# Reading an antibody interface on ZapA, swap by swap

The surface this antibody covers on ZapA, a cell division protein from Bacteroidota, consists of a helix end, a short loop and a stretch of the next helix. It mixes nonpolar side chains with polar and charged ones. The binder is an Fv, a pair of heavy-chain and light-chain variable domains.

Target: MDATQKIKINVVVAERSYRITVNSSDEEKVRKAVDLVNQNVKRNKENNVYRDFQDLLSMSCLQFATENVKYEADHTYRDQCLEQKLEELSALLDENLDS

Starting design: VH: QVQLKESGPGLVQPSQTLSLTCTVSGFSDTYYRDNWVRQATGRGLEWMGGVFQVGLTFYNSALKSRLTITRDTSKSQVFLKMHSLQSEDTATYYCARIDFNFDTFILKMQAWGQGTTVTVSS VL: DIQMTQSPASLSASLGETVTIECRASEDIRKALAWYQQKPGKSPQLLIYNANKLETGVPSRFSGSGSGTQYSLKINSLQSEDVASYFCQHIIFSASTFGGGTKLELK

Residues are numbered sequentially along each chain, not by an antibody convention. Every structure and outcome here is computed, with none measured in an assay. Each candidate makes swaps in the best design so far, the incumbent, and is compared with it.

## Candidate 1

Q: Are heavy-chain F52L and F105I likely to strengthen binding?

A: No, they are predicted to weaken it. In the starting design, heavy-chain F52 in CDR-H2 rests on target L62, while heavy-chain F105 in CDR-H3 lies against target R43, N44, N47 and V49. Both swaps trade a flat ring for a smaller branched side chain, which may fit less snugly. The candidate has no reliable docked structure to check this against.

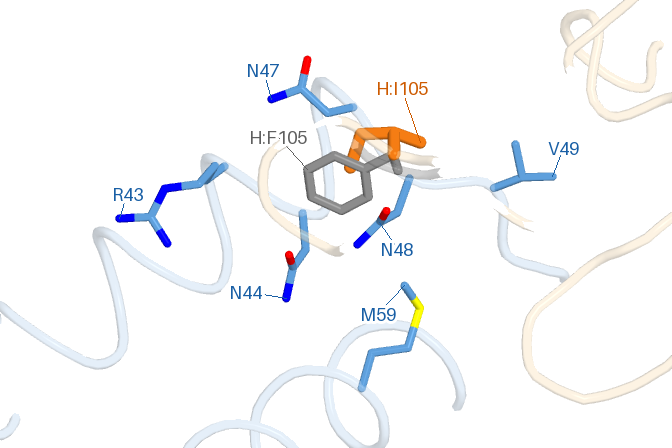
Heavy-chain F105I near target R43, N44, N47 and V49, with the old side chain gray, the new one orange and target residues blue. Each close-up shows one of several predicted models, with close polar atoms joined by dashes; the discussion ignores those that don't recur across predictions.

## Candidate 2

Q: Is the effect of heavy-chain L56M with light-chain F93I enhancing, neutral or detrimental?

A: Detrimental, by prediction. Heavy-chain L56 in CDR-H2 only grazes target S58. Light-chain F93 in CDR-L3 is more engaged, covering target D55, S58, M59 and L62 and forming a backbone-to-backbone hydrogen bond with target V49. Losing its ring could cost packing, but the new complex is too uncertain to blame either swap.

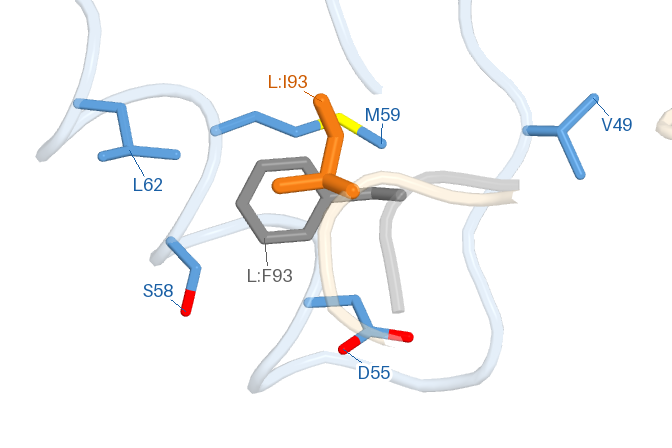
Light-chain F93I beside target V49, D55, S58, M59 and L62.

## Candidate 3

Q: Do heavy-chain L56H and F105N raise, lower or preserve binding?

A: They are expected to lower it. Polar side chains replace both the leucine near target S58 and the ring lying across target R43, N44, N47 and V49. No dependable placement emerges, so contacts cannot explain the loss. The starting design remains the incumbent.

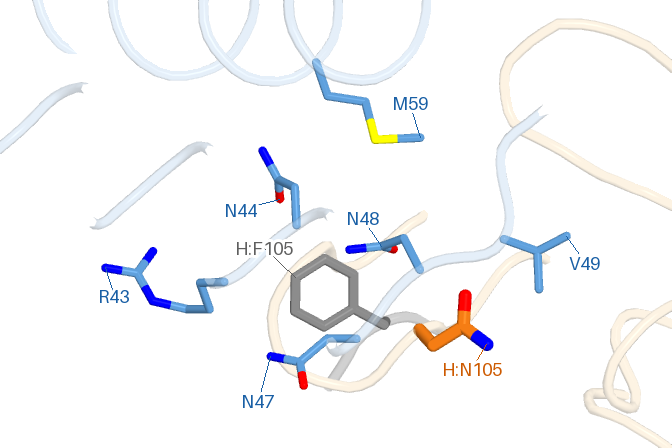
Heavy-chain F105N shown with target R43, N44, N47, N48 and V49.

## Candidate 4

Q: What happens to binding when the binder carries heavy-chain L56M and F105N?

A: Predicted binding improves. Heavy-chain M56 settles against target S58, which leucine only brushed. Heavy-chain N105 gives up the old ring's contacts and sits against target N48, to which heavy-chain F102 gains a backbone hydrogen bond. Light-chain R30 shifts from target N48 and Y50 to V49, joined by light-chain A32, while heavy-chain L107 loses that valine.

This differs from candidate 3 only at heavy-chain 56, so alongside N105, methionine is favored over histidine. Its flexible, nonpolar chain plausibly fits the helix better. Both swaps carry forward.

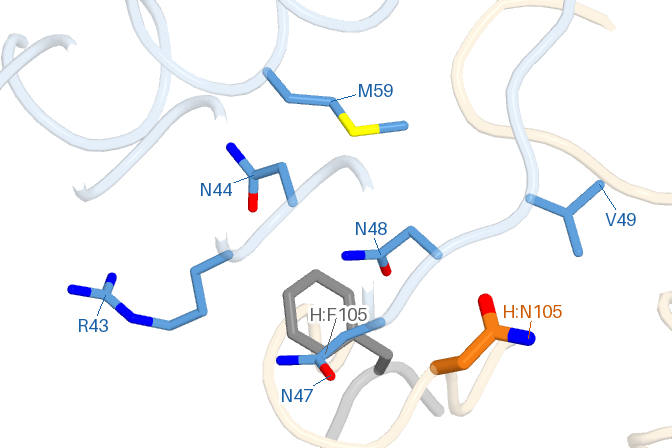
Heavy-chain F105N next to target N44, N47, N48 and V49.

## Candidate 5

Q: Are heavy-chain L107Q and light-chain F93I likely to strengthen binding?

A: Yes, the prediction is for stronger binding. Heavy-chain 107, in CDR-H3, makes no consistent target contact with either side chain. Light-chain I93 keeps the ring's contacts with target M59 and L62 and exchanges S58 for D55. Heavy-chain V54 in CDR-H2 also gains packing on target A65 and T66.

Light-chain F93I was part of a loss in candidate 2, so its value may depend on its surroundings, or heavy-chain Q107 may help indirectly. Both swaps join the incumbent.

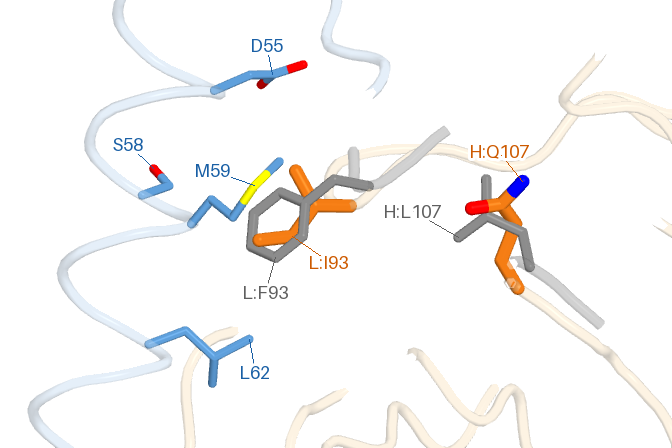
Light-chain F93I and heavy-chain L107Q, with target D55, S58, M59 and L62.

## Candidate 6

Q: Is the effect of heavy-chain F52T with light-chain I92Y enhancing, neutral or detrimental?

A: Enhancing, as modelled. Light-chain I92 in CDR-L3 touches target V49 and R51, and tyrosine adds Y50, its broad ring apparently spanning more of the loop. Heavy-chain T52 still reaches target L62, and its smaller size may make room for heavy-chain Q53 and V54, which now pack there too.

Heavy-chain D29 in CDR-H1 gains a salt bridge with target K70, while light-chain A32 loses target V49. The swaps share the credit, and both carry forward.

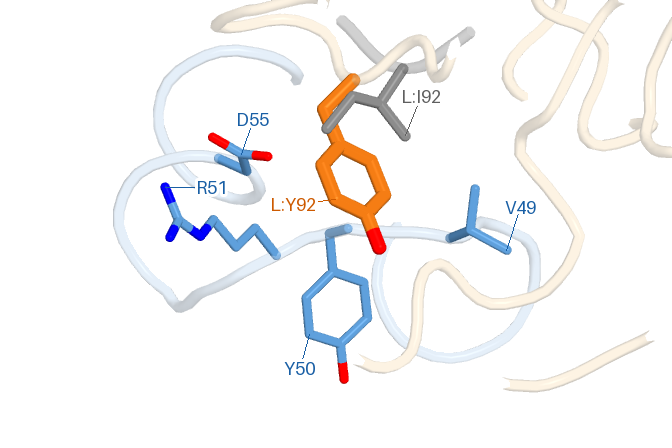
Light-chain I92Y alongside target V49, Y50, R51 and D55.

## Candidate 7

Q: Do heavy-chain T52E and N105T raise, lower or preserve binding?

A: They lower predicted binding sharply. In the incumbent, heavy-chain T52 touches target L62, and heavy-chain N105 nestles against target N48 and V49, hydrogen bonding to the V49 backbone. Glutamate would put a charge beside a leucine, and the shorter threonine might miss that bond. These remain inferences, because the candidate cannot be placed reliably.

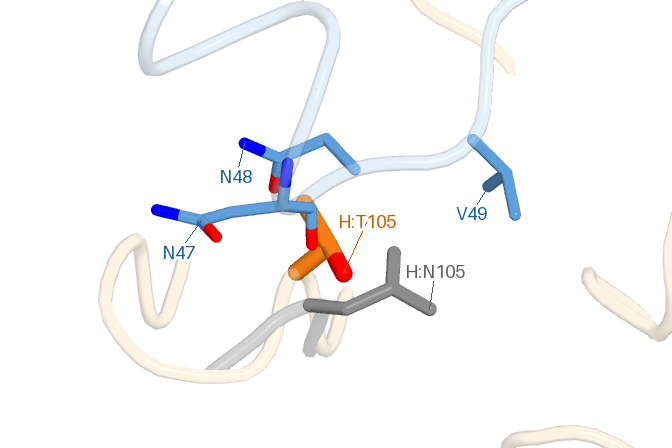
Heavy-chain N105T, laid onto the incumbent's pose, near target N47, N48 and V49.

## Candidate 8

Q: What happens to binding with light-chain R30L and I93H?

A: It is predicted to deteriorate greatly. Light-chain R30 in CDR-L1 leans on target V49, and light-chain I93 now lies against target D55, S58 and M59. A polar histidine may suit the methionine poorly, and leucine removes arginine's charge and reach. Without a trustworthy complex, the cause stays open.

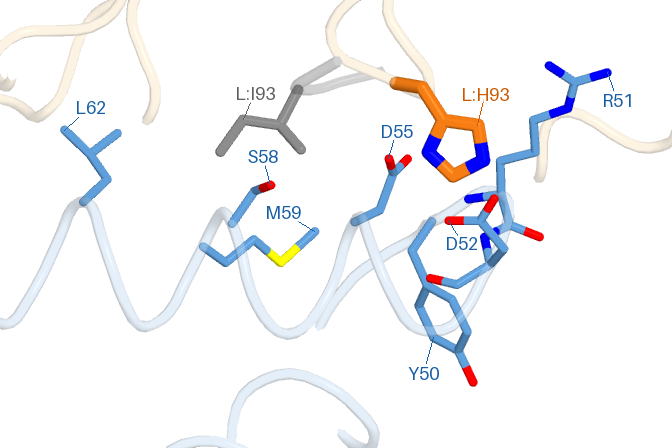
Light-chain I93H, laid onto the incumbent's pose, beside target D55, S58, M59 and L62.

## Candidate 9

Q: Are heavy-chain Y31G and light-chain Y92W likely to strengthen binding?

A: No, they are expected to weaken it considerably. Heavy-chain Y31 in CDR-H1 lies along target L62, Q63 and T66 and hydrogen bonds to E67. Glycine, with no side chain, merely skims T66. Light-chain W92 keeps target V49 and R51 but misses Y50, despite its larger ring.

The salt bridge to target K70 gives way to a backbone hydrogen bond, and packing on target C61 is lost. A new bond from heavy-chain Q53 to target T66 apparently cannot compensate.

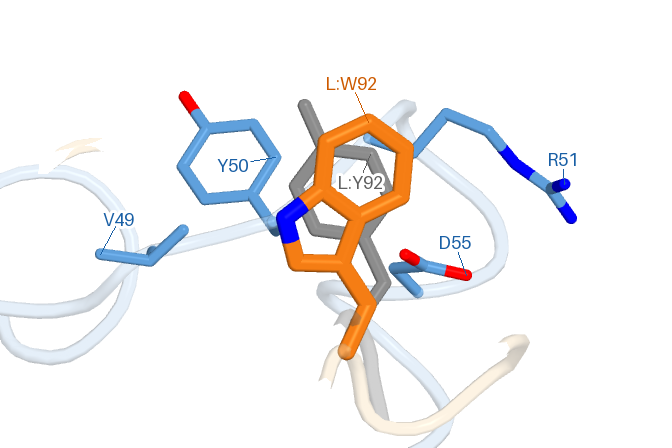
Light-chain Y92W with target V49, Y50, R51 and D55.

## Candidate 10

Q: Is the effect of heavy-chain F102L with light-chain R30L enhancing, neutral or detrimental?

A: Strongly detrimental, by prediction. Heavy-chain F102 in CDR-H3 bridges loop and helix, touching target N48, M59, L62 and Q63. Leucine keeps most of this, including the backbone bond to N48, but loses L62. Light-chain L30 still touches target V49.

Farther off, the salt bridge to target K70 and the hydrogen bond to target E67 disappear. The ring may help seat the neighboring loops, though its effect is not isolated.

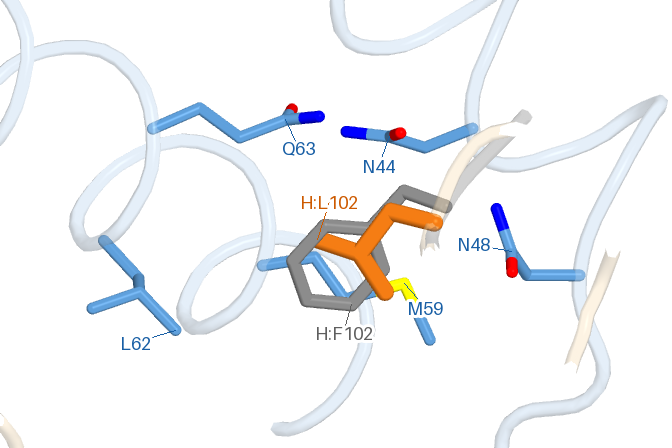
Heavy-chain F102L among target N48, M59, L62 and Q63.

## Candidate 11

Q: Do heavy-chain Y31F and light-chain R30I raise, lower or preserve binding?

A: They lower it in the model. Heavy-chain F31 retains packing on target L62, Q63 and T66 but lacks the hydroxyl that bonds to E67. Light-chain I30 keeps target V49, yet target R51 loses its salt bridge with light-chain E27 and its contact with light-chain I2. With the swapped residues' packing intact, these peripheral losses are plausible causes.

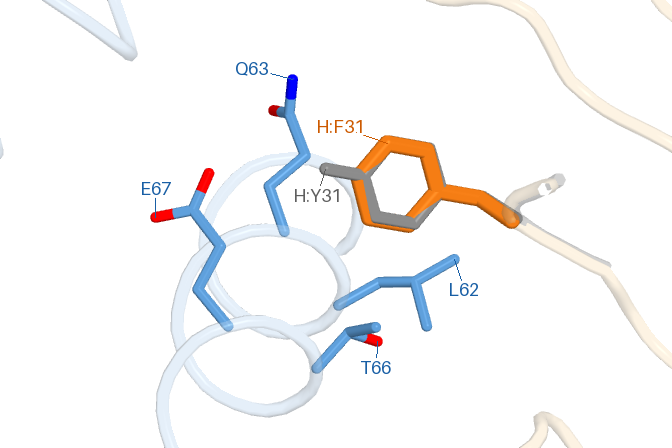
Heavy-chain Y31F along target L62, Q63, T66 and E67.

## Candidate 12

Q: What happens to binding with heavy-chain Y31T and light-chain Y92E?

A: Predicted binding falls steeply. Heavy-chain T31 touches target L62 and hydrogen bonds to T66, but no longer reaches Q63 or E67. Light-chain E92 loses target Y50 and brings a negative charge close to target D55, a likely repulsion. The salt bridge to target K70 also goes, as does heavy-chain V54's packing on target A65 and T66.

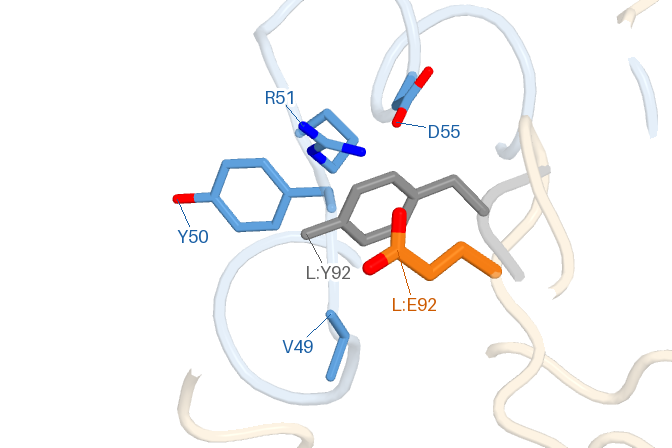
Light-chain Y92E near target V49, Y50, R51 and D55.

## Candidate 13

Q: Are heavy-chain F102L and light-chain S94Q likely to strengthen binding?

A: No, much weaker binding is predicted. Heavy-chain L102 keeps only target M59 and Q63, losing N48 and L62. Light-chain S94 in CDR-L3 hydrogen bonds to target D55, whereas the longer glutamine just rests against it. As in candidate 10, the links to target E67 and K70 vanish, which casts suspicion on the shared swap, heavy-chain F102L.

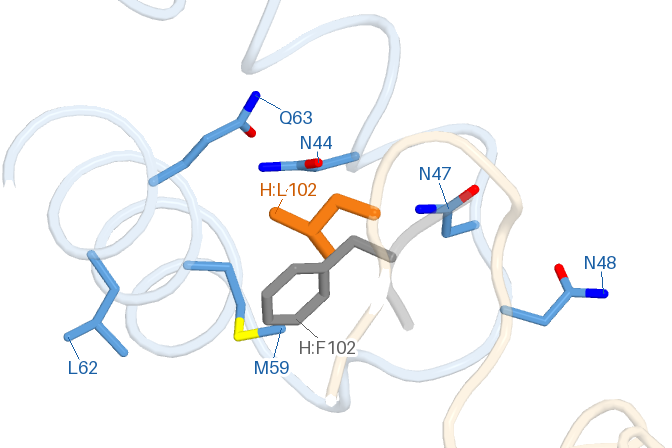
Heavy-chain F102L shown with target N47, N48, M59, L62 and Q63.

## Candidate 14

Q: Is the effect of heavy-chain Q107I with light-chain Y92D enhancing, neutral or detrimental?

A: Heavily detrimental, as computed. Heavy-chain Q107 has only a glancing contact with target V49, while light-chain Y92 covers target V49, Y50 and R51. Aspartate removes that ring and could put negative charge near target D55. This makes it the likelier culprit, though no credible docked structure confirms it.

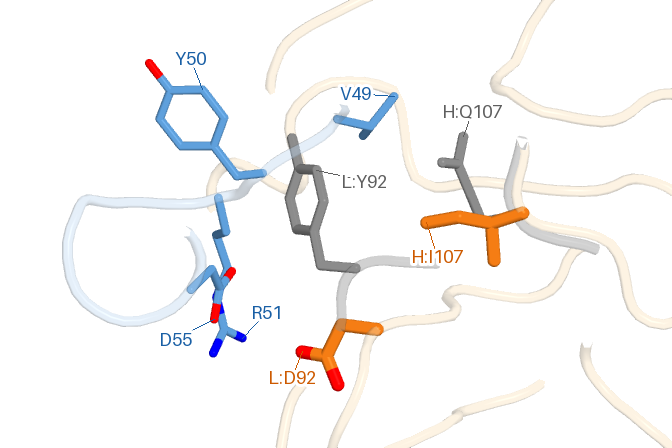
Light-chain Y92D and heavy-chain Q107I, laid onto the incumbent's pose, with target V49, Y50, R51 and D55.

## Candidate 15

Q: Do heavy-chain F102Y and light-chain Y92S raise, lower or preserve binding?

A: They are predicted to lower it substantially. Heavy-chain Y102 still packs on target N48, M59 and Q63, but loses L62 and the backbone bond to N48, so a ring alone may not suffice. Light-chain S92 gains a hydrogen bond to target D55 while giving up tyrosine's packing on the loop. The salt bridge to target K70 breaks again.

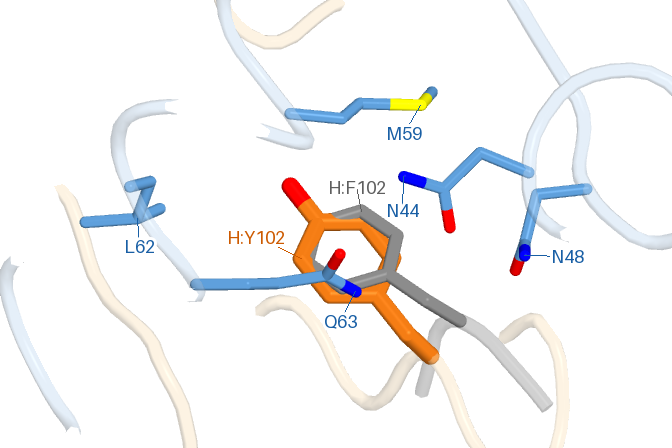
Heavy-chain F102Y beside target N48, M59, L62 and Q63.

## Candidate 16

Q: What happens to binding with heavy-chain V54L and F102Q?

A: It is expected to deteriorate severely. Heavy-chain V54 fits against target L62, A65 and T66, where leucine may be too bulky. Glutamine at heavy-chain 102 would replace the ring against target M59 and L62 with a polar amide. The complex is too uncertain to test either idea.

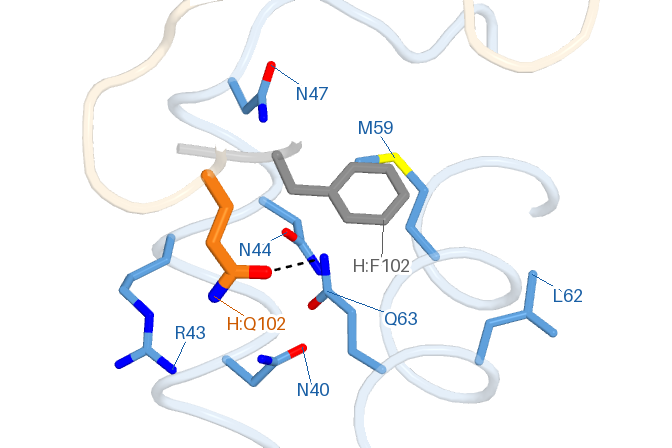
Heavy-chain F102Q near target M59, L62 and Q63.

## What this surface wants

Candidate 6 is the best overall, carrying heavy-chain F52T, L56M, F105N and L107Q with light-chain I92Y and F93I. Its predicted binding is far better than the starting design's, though its modelled interface is only moderately confident.

Final design: VH: QVQLKESGPGLVQPSQTLSLTCTVSGFSDTYYRDNWVRQATGRGLEWMGGVTQVGMTFYNSALKSRLTITRDTSKSQVFLKMHSLQSEDTATYYCARIDFNFDTNIQKMQAWGQGTTVTVSS VL: DIQMTQSPASLSASLGETVTIECRASEDIRKALAWYQQKPGKSPQLLIYNANKLETGVPSRFSGSGSGTQYSLKINSLQSEDVASYFCQHIYISASTFGGGTKLELK

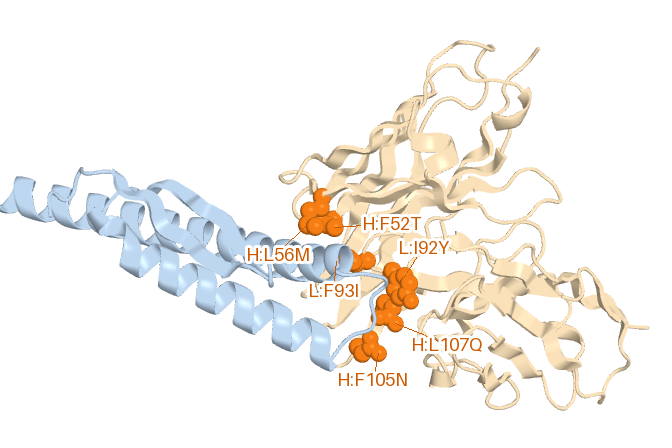
The whole final complex, with the target pale blue, the binder pale orange and side chains that differ from the start as orange spheres.

On the helix, the predictions favor close packing around target M59 and L62. That means phenylalanine at heavy-chain 102, compact threonine and valine at heavy-chain 52 and 54, flexible methionine at heavy-chain 56 and nonpolar isoleucine at light-chain 93. Tyrosine at heavy-chain 31 supplies both a ring for packing and a hydroxyl for target E67.

On the loop, they favor tyrosine at light-chain 92 across target V49, Y50 and R51, asparagine at heavy-chain 105 to bond with the target backbone, and arginine kept at light-chain 30. The favored design also pairs heavy-chain D29 with target K70, light-chain E27 with target R51, and light-chain S94 with target D55.

Because the swaps come in pairs, these preferences are inferences. Within that limit, the predictions argue against replacing heavy-chain Y31, heavy-chain F102 or light-chain Y92, even with similar rings, and against placing acidic side chains beside target D55 or L62.